The target is a 3-keto-disaccharide hydrolase domain-containing protein from Planctomycetia.

Target sequence: MTTFKQSLLCISTLCVVLTCHVTESHAAERKVKPTRWRDLFDGETLDGWEKTNYGGEGEVEIKDGQLLLNFGYSMTGVTYQSDDLPKTNYEIRATVLKIDGNDFFCAATFPVADSHCSFIAGGWGGAVTGLSSIDGQDASENETTGYQNFPSGKWYKVKIRVEPHLIQCWINGKQVVYQNILDRKITTRNEVNLNKPLGFATWETKAAYKSIQIRQLNVK

Starting minibinder: GSEIFYFLGYRIEFEIFNTKLDGKNYKVFVYEVYDDDILILRVPIAVRVGEDGSLRIASVFVSTFVEEVKDLKALIEKALEETRRLI

Backbone model:
């Protein structure tokens, strides 16, 4: 009995909330000049990727331009095989189909400065979204925790933006994470350490990825 | 499906999710607050479902989607008030 009761934000009775006027949307973001999207998955091969050897992983296949992550006991995933990734000021996106299962169909592990973080879609029985981990607390128990229904048979566009002070995530254009990371310890759960520096995984869930793309953000 | 109400000029949508964490059953009331159609705040409130059918609020999370949220305390309190009314 520790997960829900350990949330630092649940102890908000100790916080003095300073309310300032927020009359403008964040749609007017900082000036950013992104590069073109670059494909990391070619649709035909695993070039640049390896099946991740968790010890119980399912099969990884390529079929009809799609990267299939079959059911595992428990995890199935792929890990990018280069250290040439940006560590900040970048976006990564994936278009992923949830085929079957009741847990995450996307655990995207990505660089954050000298560390890594994971974005979880569909975790903890199928509905949890959020970052793992912030100050040692996973996506089910920190301030990024959200919930969404993920019916099978649908495609989800996941986008992750990493800046020195901020991580943002979207699912199908809806923002689900806006997280200031200054003075926060950003880590991963042990289960996804093999997905560093960049990887995608499922947990007892079958999914297909038809694109995985990255671009730089030229922030002034 | 989502329920919608208005408070202090904000549109507030909420949905209830049934989930199990560490073998325990929860109903999670997830409030999303919009200012001029921009999501500014999310408040998931986890309600523990006891074996006897009792309901109690076990945790509250707060996510902001803007740097500062006007009326933050009032919005969190309204989400708690609505949850208490529904359980």
């Amino acid at each position: 009995m520790t997960t829900f009761k350990q949330s630092l934000l649940c102890i908000s009775t100790l916080c003095v909330v300073l309310t300032c006027h927020v009359t403008e949307s964040h749609a007017a973001e900082r000036k950013v000049k992104p590069t073109r999207w670059r494909d990391l998955f070619d649709g035909e091969t695993l070039d640049g990727w390896e099946k991740t050897n968790y010890g119980g992983e399912g099969e990884v296949e390529i079929k009809d331009g799609q990267l299939l992550l079959n059911f595992g006991y428990s995890m199935t995933g792929v890990t990018y095989q280069s250290d040439d990734l940006p560590k900040t000021n970048y976006e990564i996106r994936a278009t992923v189909l949830k085929i079957d299962g009741n847990d995450f169909f996307c655990a995207a592990t990505f660089p954050v400065a000298d560390s890594h973080c994971s974005f979880i879609a569909g975790g903890w029985g199928g509905a949890v979204t959020g970052l793992s981990s912030i100050d040692g607390q996973d996506a089910s128990e920190n301030e990024t925790t959200g919930y969404q229904n993920f019916p099978s048979g649908k495609w989800y566009k996941v986008k992750i933006r990493v800046e020195p002070h901020l991580i943002q995530c979207w699912i199908n254009g809806k923002q689900v994470v806006y997280q200031n990371i200054l003075d926060r310890k950003i880590t991963t759960r042990n289960e996804v350490n093999l997905n560093k520096p960049l990887g995608f995984a499922t947990w007892e869930t079958k999914a297909a990825y038809k694109s995985i793309q990255i671009r730089q953000l030229n922030v002034k | 499906g989502s329920e919608i109400f208005y408070f202090l000029g904000y549109r507030i949508e909420f949905e209830i999710f049934n989930t199990k964490l560490d073998g325990k059953n929860y109903k999670v009331f997830v409030y999303e607050v919009y200012d001029d159609d921009i999501l500014i705040l999310r408040v998931p409130i986890a309600v523990r479902v006891g074996e006897d059918g009792s309901l109690r609020i076990a945790s509250v999370f707060v996510s902001t989607f803007v740097e500062e949220v006007k009326d933050l305390k009032a919005l969190i309190e309204k989400a708690l008030e609505e949850t208490r009314r529904l359980i």

Every structure and binding outcome here comes from prediction, not from measurement.

Does Phe61→Gln/Thr64→Trp reduce the binder's affinity for the target? Yes, predicted affinity falls sharply. Binder Phe61 lies against target Glu141, Asn142 and Thr145, while glutamine offers just a hydrogen bond to Asn142's backbone. The binder shifts, and its Trp64 reaches target Leu18 and Cys20. Either replacement could be responsible, and the starting design remains the baseline.

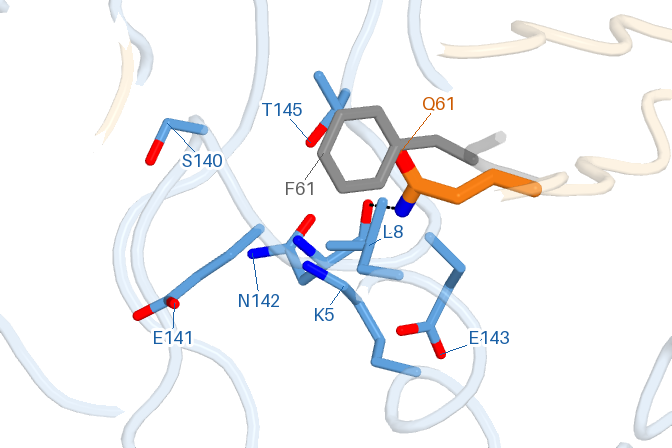
Phe61→Gln near target Glu141, Asn142 and Thr145, with the old side chain gray, the new one orange and target residues blue. The close-ups each come from a single predicted structure, whose polar contacts are dashed; the description keeps to bonds found in a majority of the models.

What does Asn18→Met/Val28→Ala do to target engagement? It is predicted to strengthen it, making this variant the baseline. Binder position 18 has no stable contact either way, and position 28 keeps touching target Tyr147. The smaller alanine may let the binder settle differently, as its Leu21 moves from target Trp124 to Tyr147, but neither replacement is tested alone.

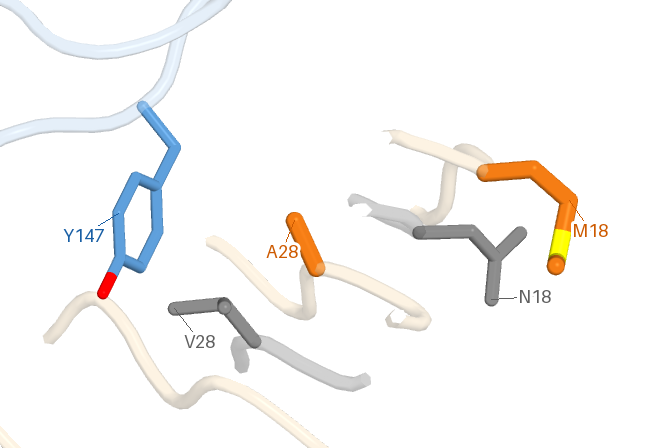
Val28→Ala and Asn18→Met, with target Tyr147.

Does Phe61→Leu give better affinity than the baseline has? No, predicted affinity is far poorer. Leucine keeps target Thr145 and finds Val17 in a shifted pose, but gives up Leu8, Glu141, Asn142 and Tyr147. A broad aromatic ring seems to cover this target loop better than a branched side chain.

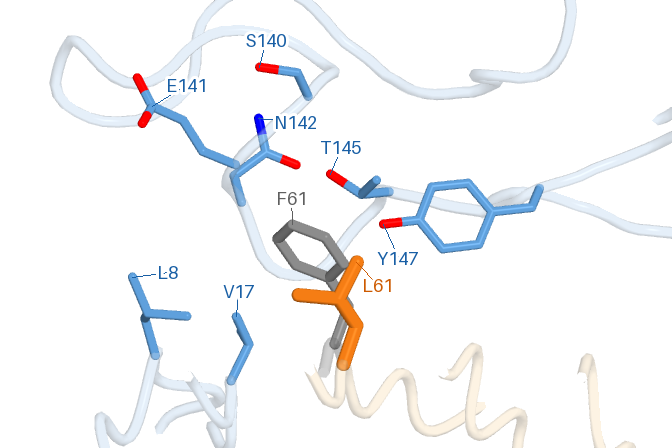
Phe61→Leu among target Val17, Glu141, Asn142 and Thr145.

Would Val30→Phe/Ile57→Val/Val60→Ile/Glu67→Tyr be a gain or a loss for binding? A large predicted loss, with no reliable placement of the binder. In the baseline, its Val30 touches target Tyr147 and its Glu67 touches target Phe4, while the other two lack steady contacts. Phenylalanine might crowd Tyr147, though that is only one possible cause.

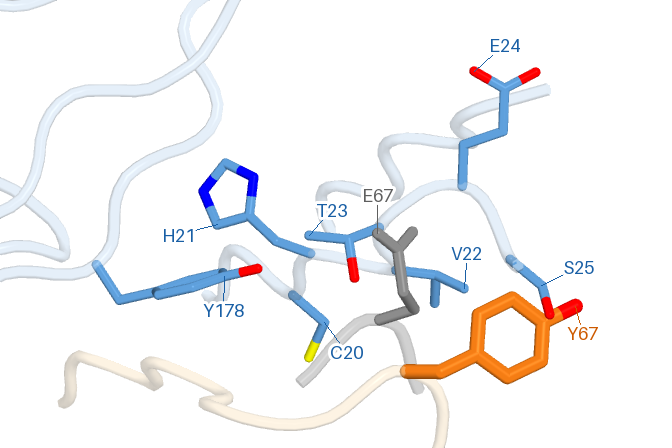
Glu67→Tyr near target Cys20 through Ser25 and Tyr178.

If the baseline acquires Ala46→His/Phe61→Gln, which way does binding move? Steeply downward, the prediction says. Binder Ala46 had touched target Tyr147, and binder Phe61 had covered the same loop. No convincing complex forms to show new contacts, but losing the ring fits both earlier setbacks at position 61.

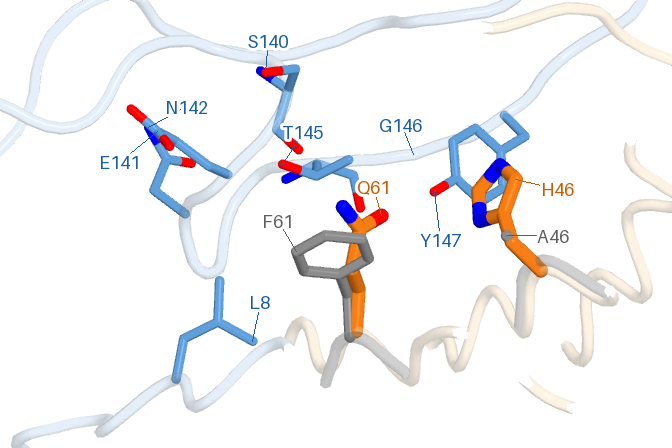
Phe61→Gln and Ala46→His laid onto the baseline pose, near target Asn142, Thr145 and Tyr147.

Does Phe17→Gly/Pro44→Val/Phe61→Glu/Ile76→Val reduce affinity? Yes, modelled affinity drops greatly, and the binder's position becomes uncertain. Its Phe17 had rested on target Tyr147, Gln148 and Asn149, and its Pro44 on target Gly146 and Tyr147; its Ile76 had no steady partner. Removing two interface rings plausibly costs too much buried surface.

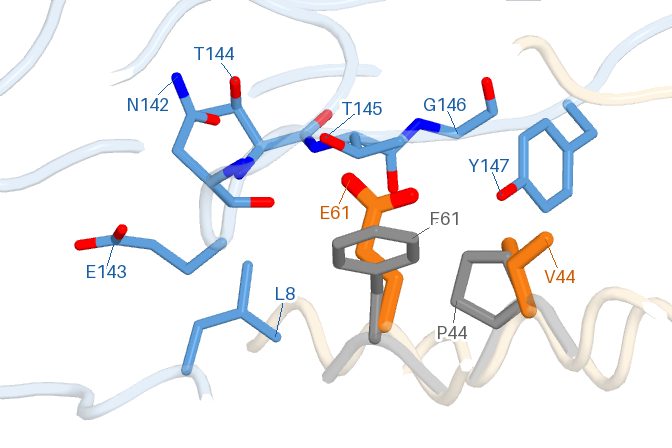
Phe61→Glu and Pro44→Val laid onto the baseline pose, beside target Asn142 through Tyr147.

What should Ala46→His alone do to engagement? Stronger engagement is predicted, and this becomes the baseline. Alanine merely touches target Tyr147, whereas histidine also hydrogen-bonds to it, a good match for a ring bearing a hydroxyl. As the pose adjusts, binder Glu15 hydrogen-bonds to target Asn149, and binder Thr19 to the backbone of target Trp124. This points to Phe61→Gln as the problem in the earlier pair.

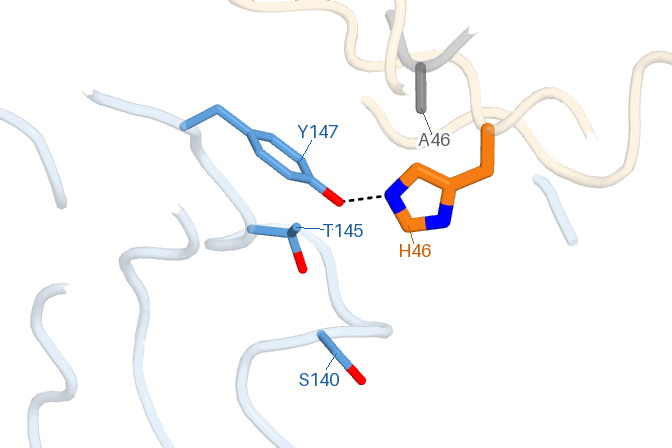
Ala46→His with target Ser140, Thr145 and Tyr147.

Does Thr19→Val/Leu39→Tyr/His46→Val/Glu67→Thr improve on the baseline's affinity? No, computed affinity is poorer. Binder Tyr39 gains contact with target Lys174, and binder Thr67 grazes the target around Ser25. Neither valine side chain can hydrogen-bond, however, so the bonds to target Trp124 and Tyr147 disappear, which may outweigh those additions.

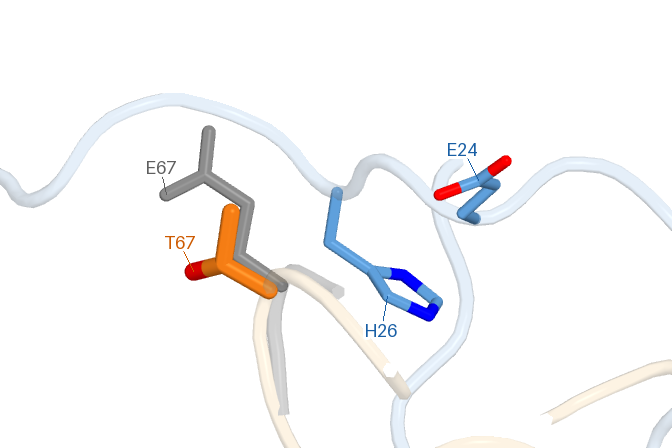
Glu67→Thr near target Glu24 and His26, with the old binder laid onto the new pose.

Is Asp22→Gly a gain or a loss? Neither: predicted binding is about the same, so the baseline stays. This binder loop position has no lasting target contact with either residue. The pose shifts and binder Phe17 leaves target Asn149, apparently at little cost.

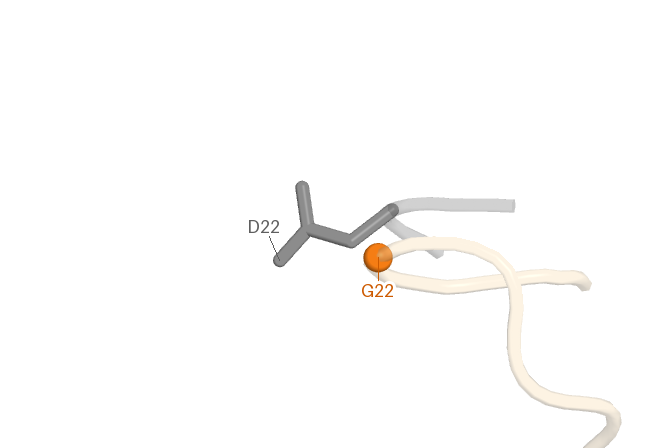
Asp22→Gly, with no target residue close enough to draw.

Suppose the baseline takes on Glu32→Leu/Phe65→Tyr/Glu68→Ser/Leu72→Ile: where does binding go? Far downward in the prediction, which yields no dependable complex. Leucine cannot keep binder Glu32's salt bridge to target Lys174, and tyrosine adds a hydroxyl where binder Phe65 lies along target Gln175 through Tyr178. Either could matter, as could reshaping binder Leu72 beside target Phe4.

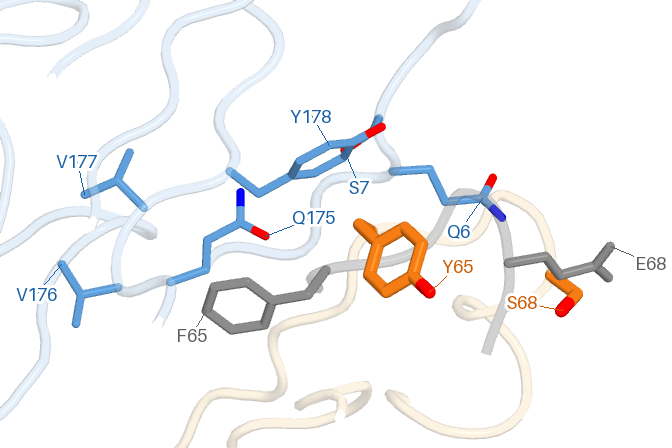
Phe65→Tyr and Glu68→Ser laid onto the baseline pose, with target Gln175 through Tyr178.

Does Ala28→Tyr/Val30→Leu/His46→Asn/Glu68→Ser lower affinity? Yes, by a wide predicted margin. Binder Tyr28 and Leu30 still meet target Tyr147, but binder Asn46 only brushes it, losing histidine's hydrogen bond. Backbone bonds to target Trp124 and Thr144 also go, suggesting that extra bulk around Tyr147 displaces the binder.

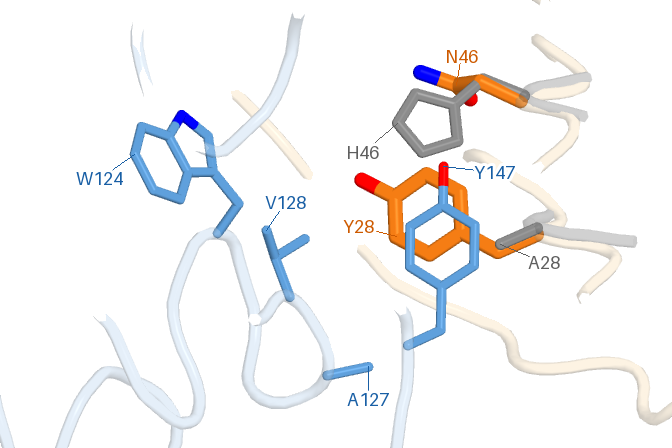
Ala28→Tyr and His46→Asn near target Trp124 and Tyr147, with the old binder laid onto the new pose.

What follows for engagement from Thr19→Val/Pro44→Val/Lys73→Glu/Leu80→Ile? It is predicted to strengthen, and all four replacements enter the baseline. Both valines touch target Tyr147, as their predecessors did, although the bond to target Trp124 is lost. Binder Phe61 gains target Glu143, while the two helix positions have no regular contacts. Valine suits strands and nonpolar packing, which may help, but the contacts do not single out a cause.

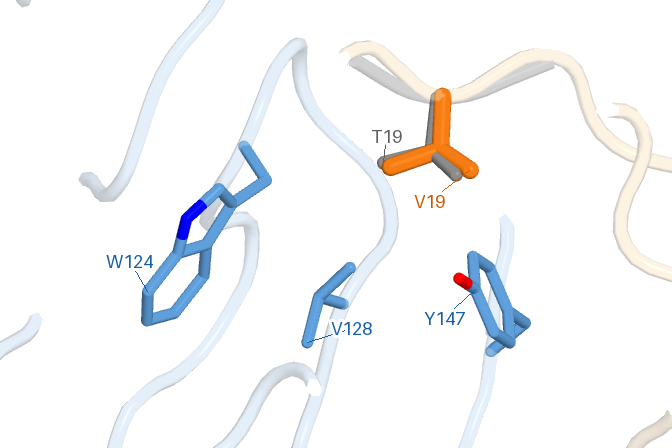
Thr19→Val near target Trp124, Val128 and Tyr147, with the old binder laid onto the new pose.

Does Val19→Met/Leu39→Ser/Arg42→Asn/Val44→Ser bring better affinity than the baseline's? No, expected affinity is much poorer, with no trustworthy bound arrangement. Binder Arg42 had hydrogen-bonded to the backbones of target Thr144, Thr145 and Val176, a span asparagine is probably too short to bridge. Replacing both valines beside target Tyr147 may add to the damage.

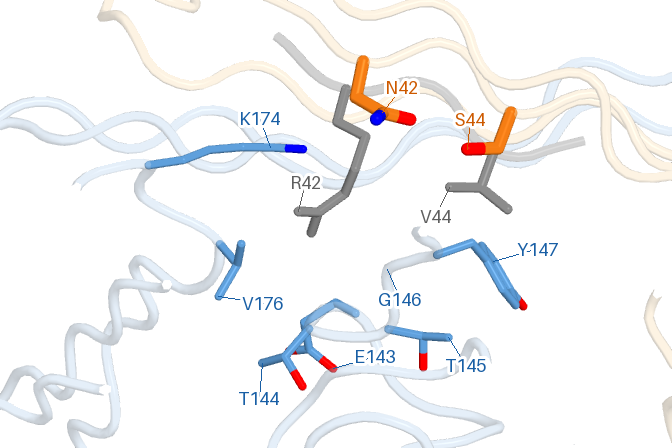
Arg42→Asn and Val44→Ser near target Thr144, Thr145, Tyr147 and Val176.

Would Val19→Ile count as a gain or a loss? Neither, by prediction, so valine stays. Isoleucine keeps target Tyr147 and also reaches Trp124, but binder His46 loses its packing against target Tyr147, and binder Phe61 leaves target Glu143. These changes may cancel out.

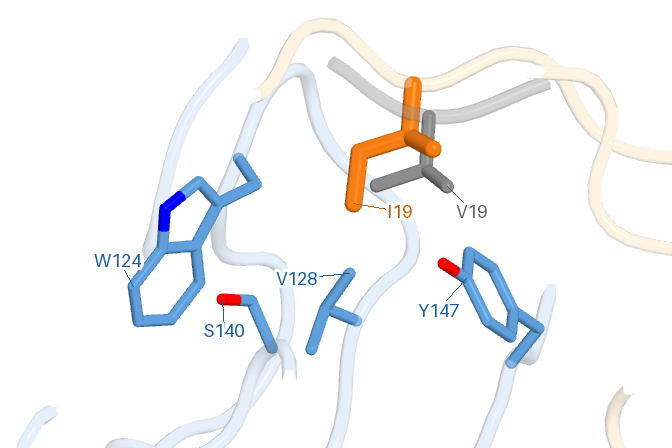
Val19→Ile with target Trp124, Val128 and Tyr147.

With His46→Glu in the baseline, which direction would binding take? Downward, according to the prediction. Glutamate only skims target Ser140 and Tyr147, surrendering both the hydrogen bond and the close packing. Polarity alone seems no substitute for histidine's ring.

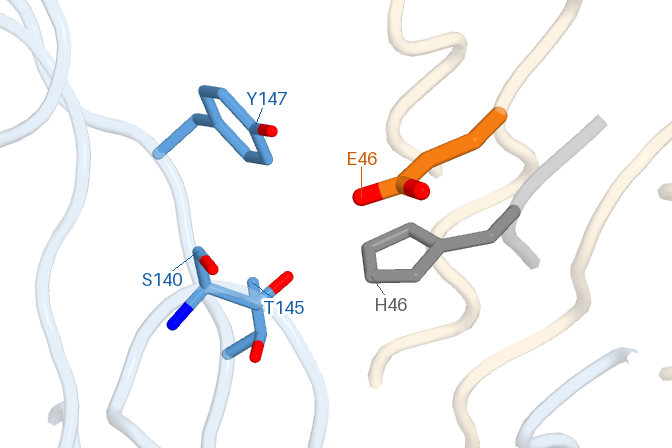
His46→Glu beside target Ser140, Thr145 and Tyr147.

Does Leu21→Ala/Arg42→Pro/Glu67→His/Glu73→Asp weaken affinity? Yes, the computed drop is large. Binder Ala21 scarcely reaches target Trp124, and binder His67 trades a hydrogen bond with target Ser25 for contact with Thr23. Proline loses all of arginine's bonds to the target backbone and fits strands poorly, making it a likely contributor.

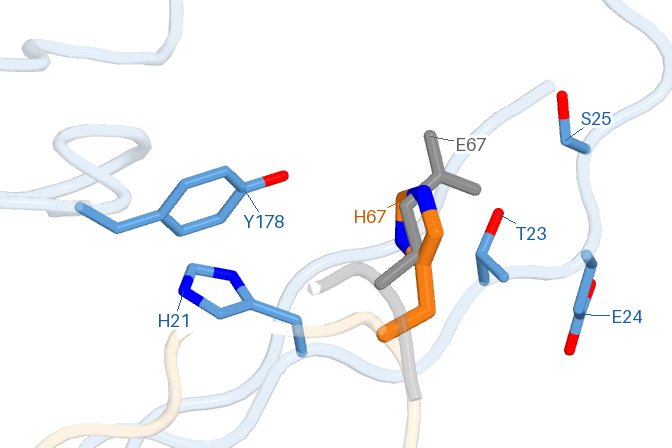
Glu67→His near target Thr23, Glu24 and Ser25.

How should Glu15→Ala/Asp22→Asn/Phe65→Tyr/Glu67→Leu affect engagement? Much weaker engagement is predicted. Replacing the binder's glutamates removes hydrogen bonds to target Asn149 and Ser25. Binder Tyr65 gains a bond to the backbone of target Val176 but loses Val177 as the pose shifts. The lost polar contacts, the altered ring packing or both could explain the result.

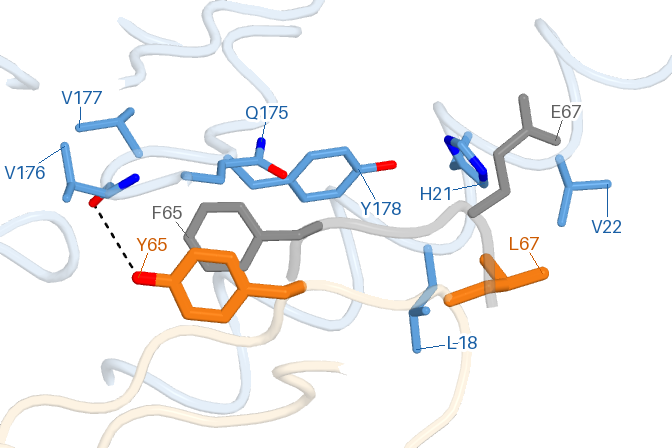
Phe65→Tyr and Glu67→Leu, with target His21 and Gln175 through Tyr178.

The best design overall carries Asn18→Met/Thr19→Val/Val28→Ala/Pro44→Val/Ala46→His/Lys73→Glu/Leu80→Ile and is predicted to bind far better than the start, with a confidently modelled interface.

Final sequence: GSEIFYFLGYRIEFEIFMVKLDGKNYKAFVYEVYDDDILILRVVIHVRVGEDGSLRIASVFVSTFVEEVKDLEALIEKAIEETRRLI

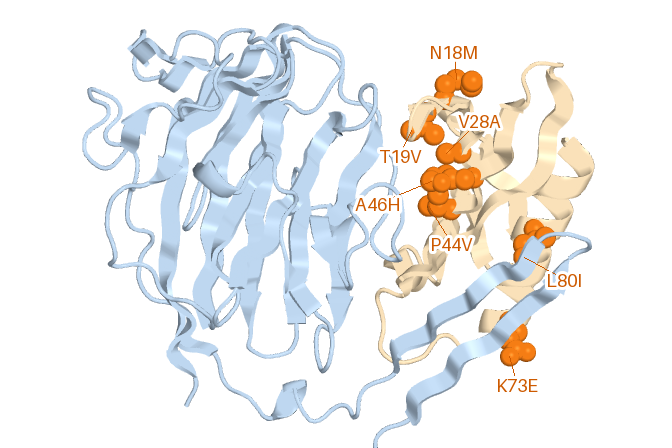
The final complex, with the target pale blue, the binder pale orange and side chains that differ from the start as orange spheres.

The predictions favor a binder that surrounds target Tyr147 with compact nonpolar side chains at positions 19, 28, 30 and 44, alongside Phe17 and a hydrogen-bonding His46. They also favor phenylalanine at binder position 61, against target Glu141 through Glu143. His46 and Phe61 have the clearest support, since each is tested by single replacements.

Combined replacements suggest keeping the binder's long Arg42 for the target backbone and its Phe65 for the target strand from Gln175 to Tyr178. They likewise support glutamates at binder positions 15, 32 and 67, facing target Asn149, Lys174 and Ser25 respectively.

The binder appears to tolerate isoleucine at 19 and glycine at 22. The predictions argue against removing the ring at 61 or putting glutamate at 46 and, less directly, against replacing Arg42, using tyrosine at 65 or adding bulk at 28 and 30.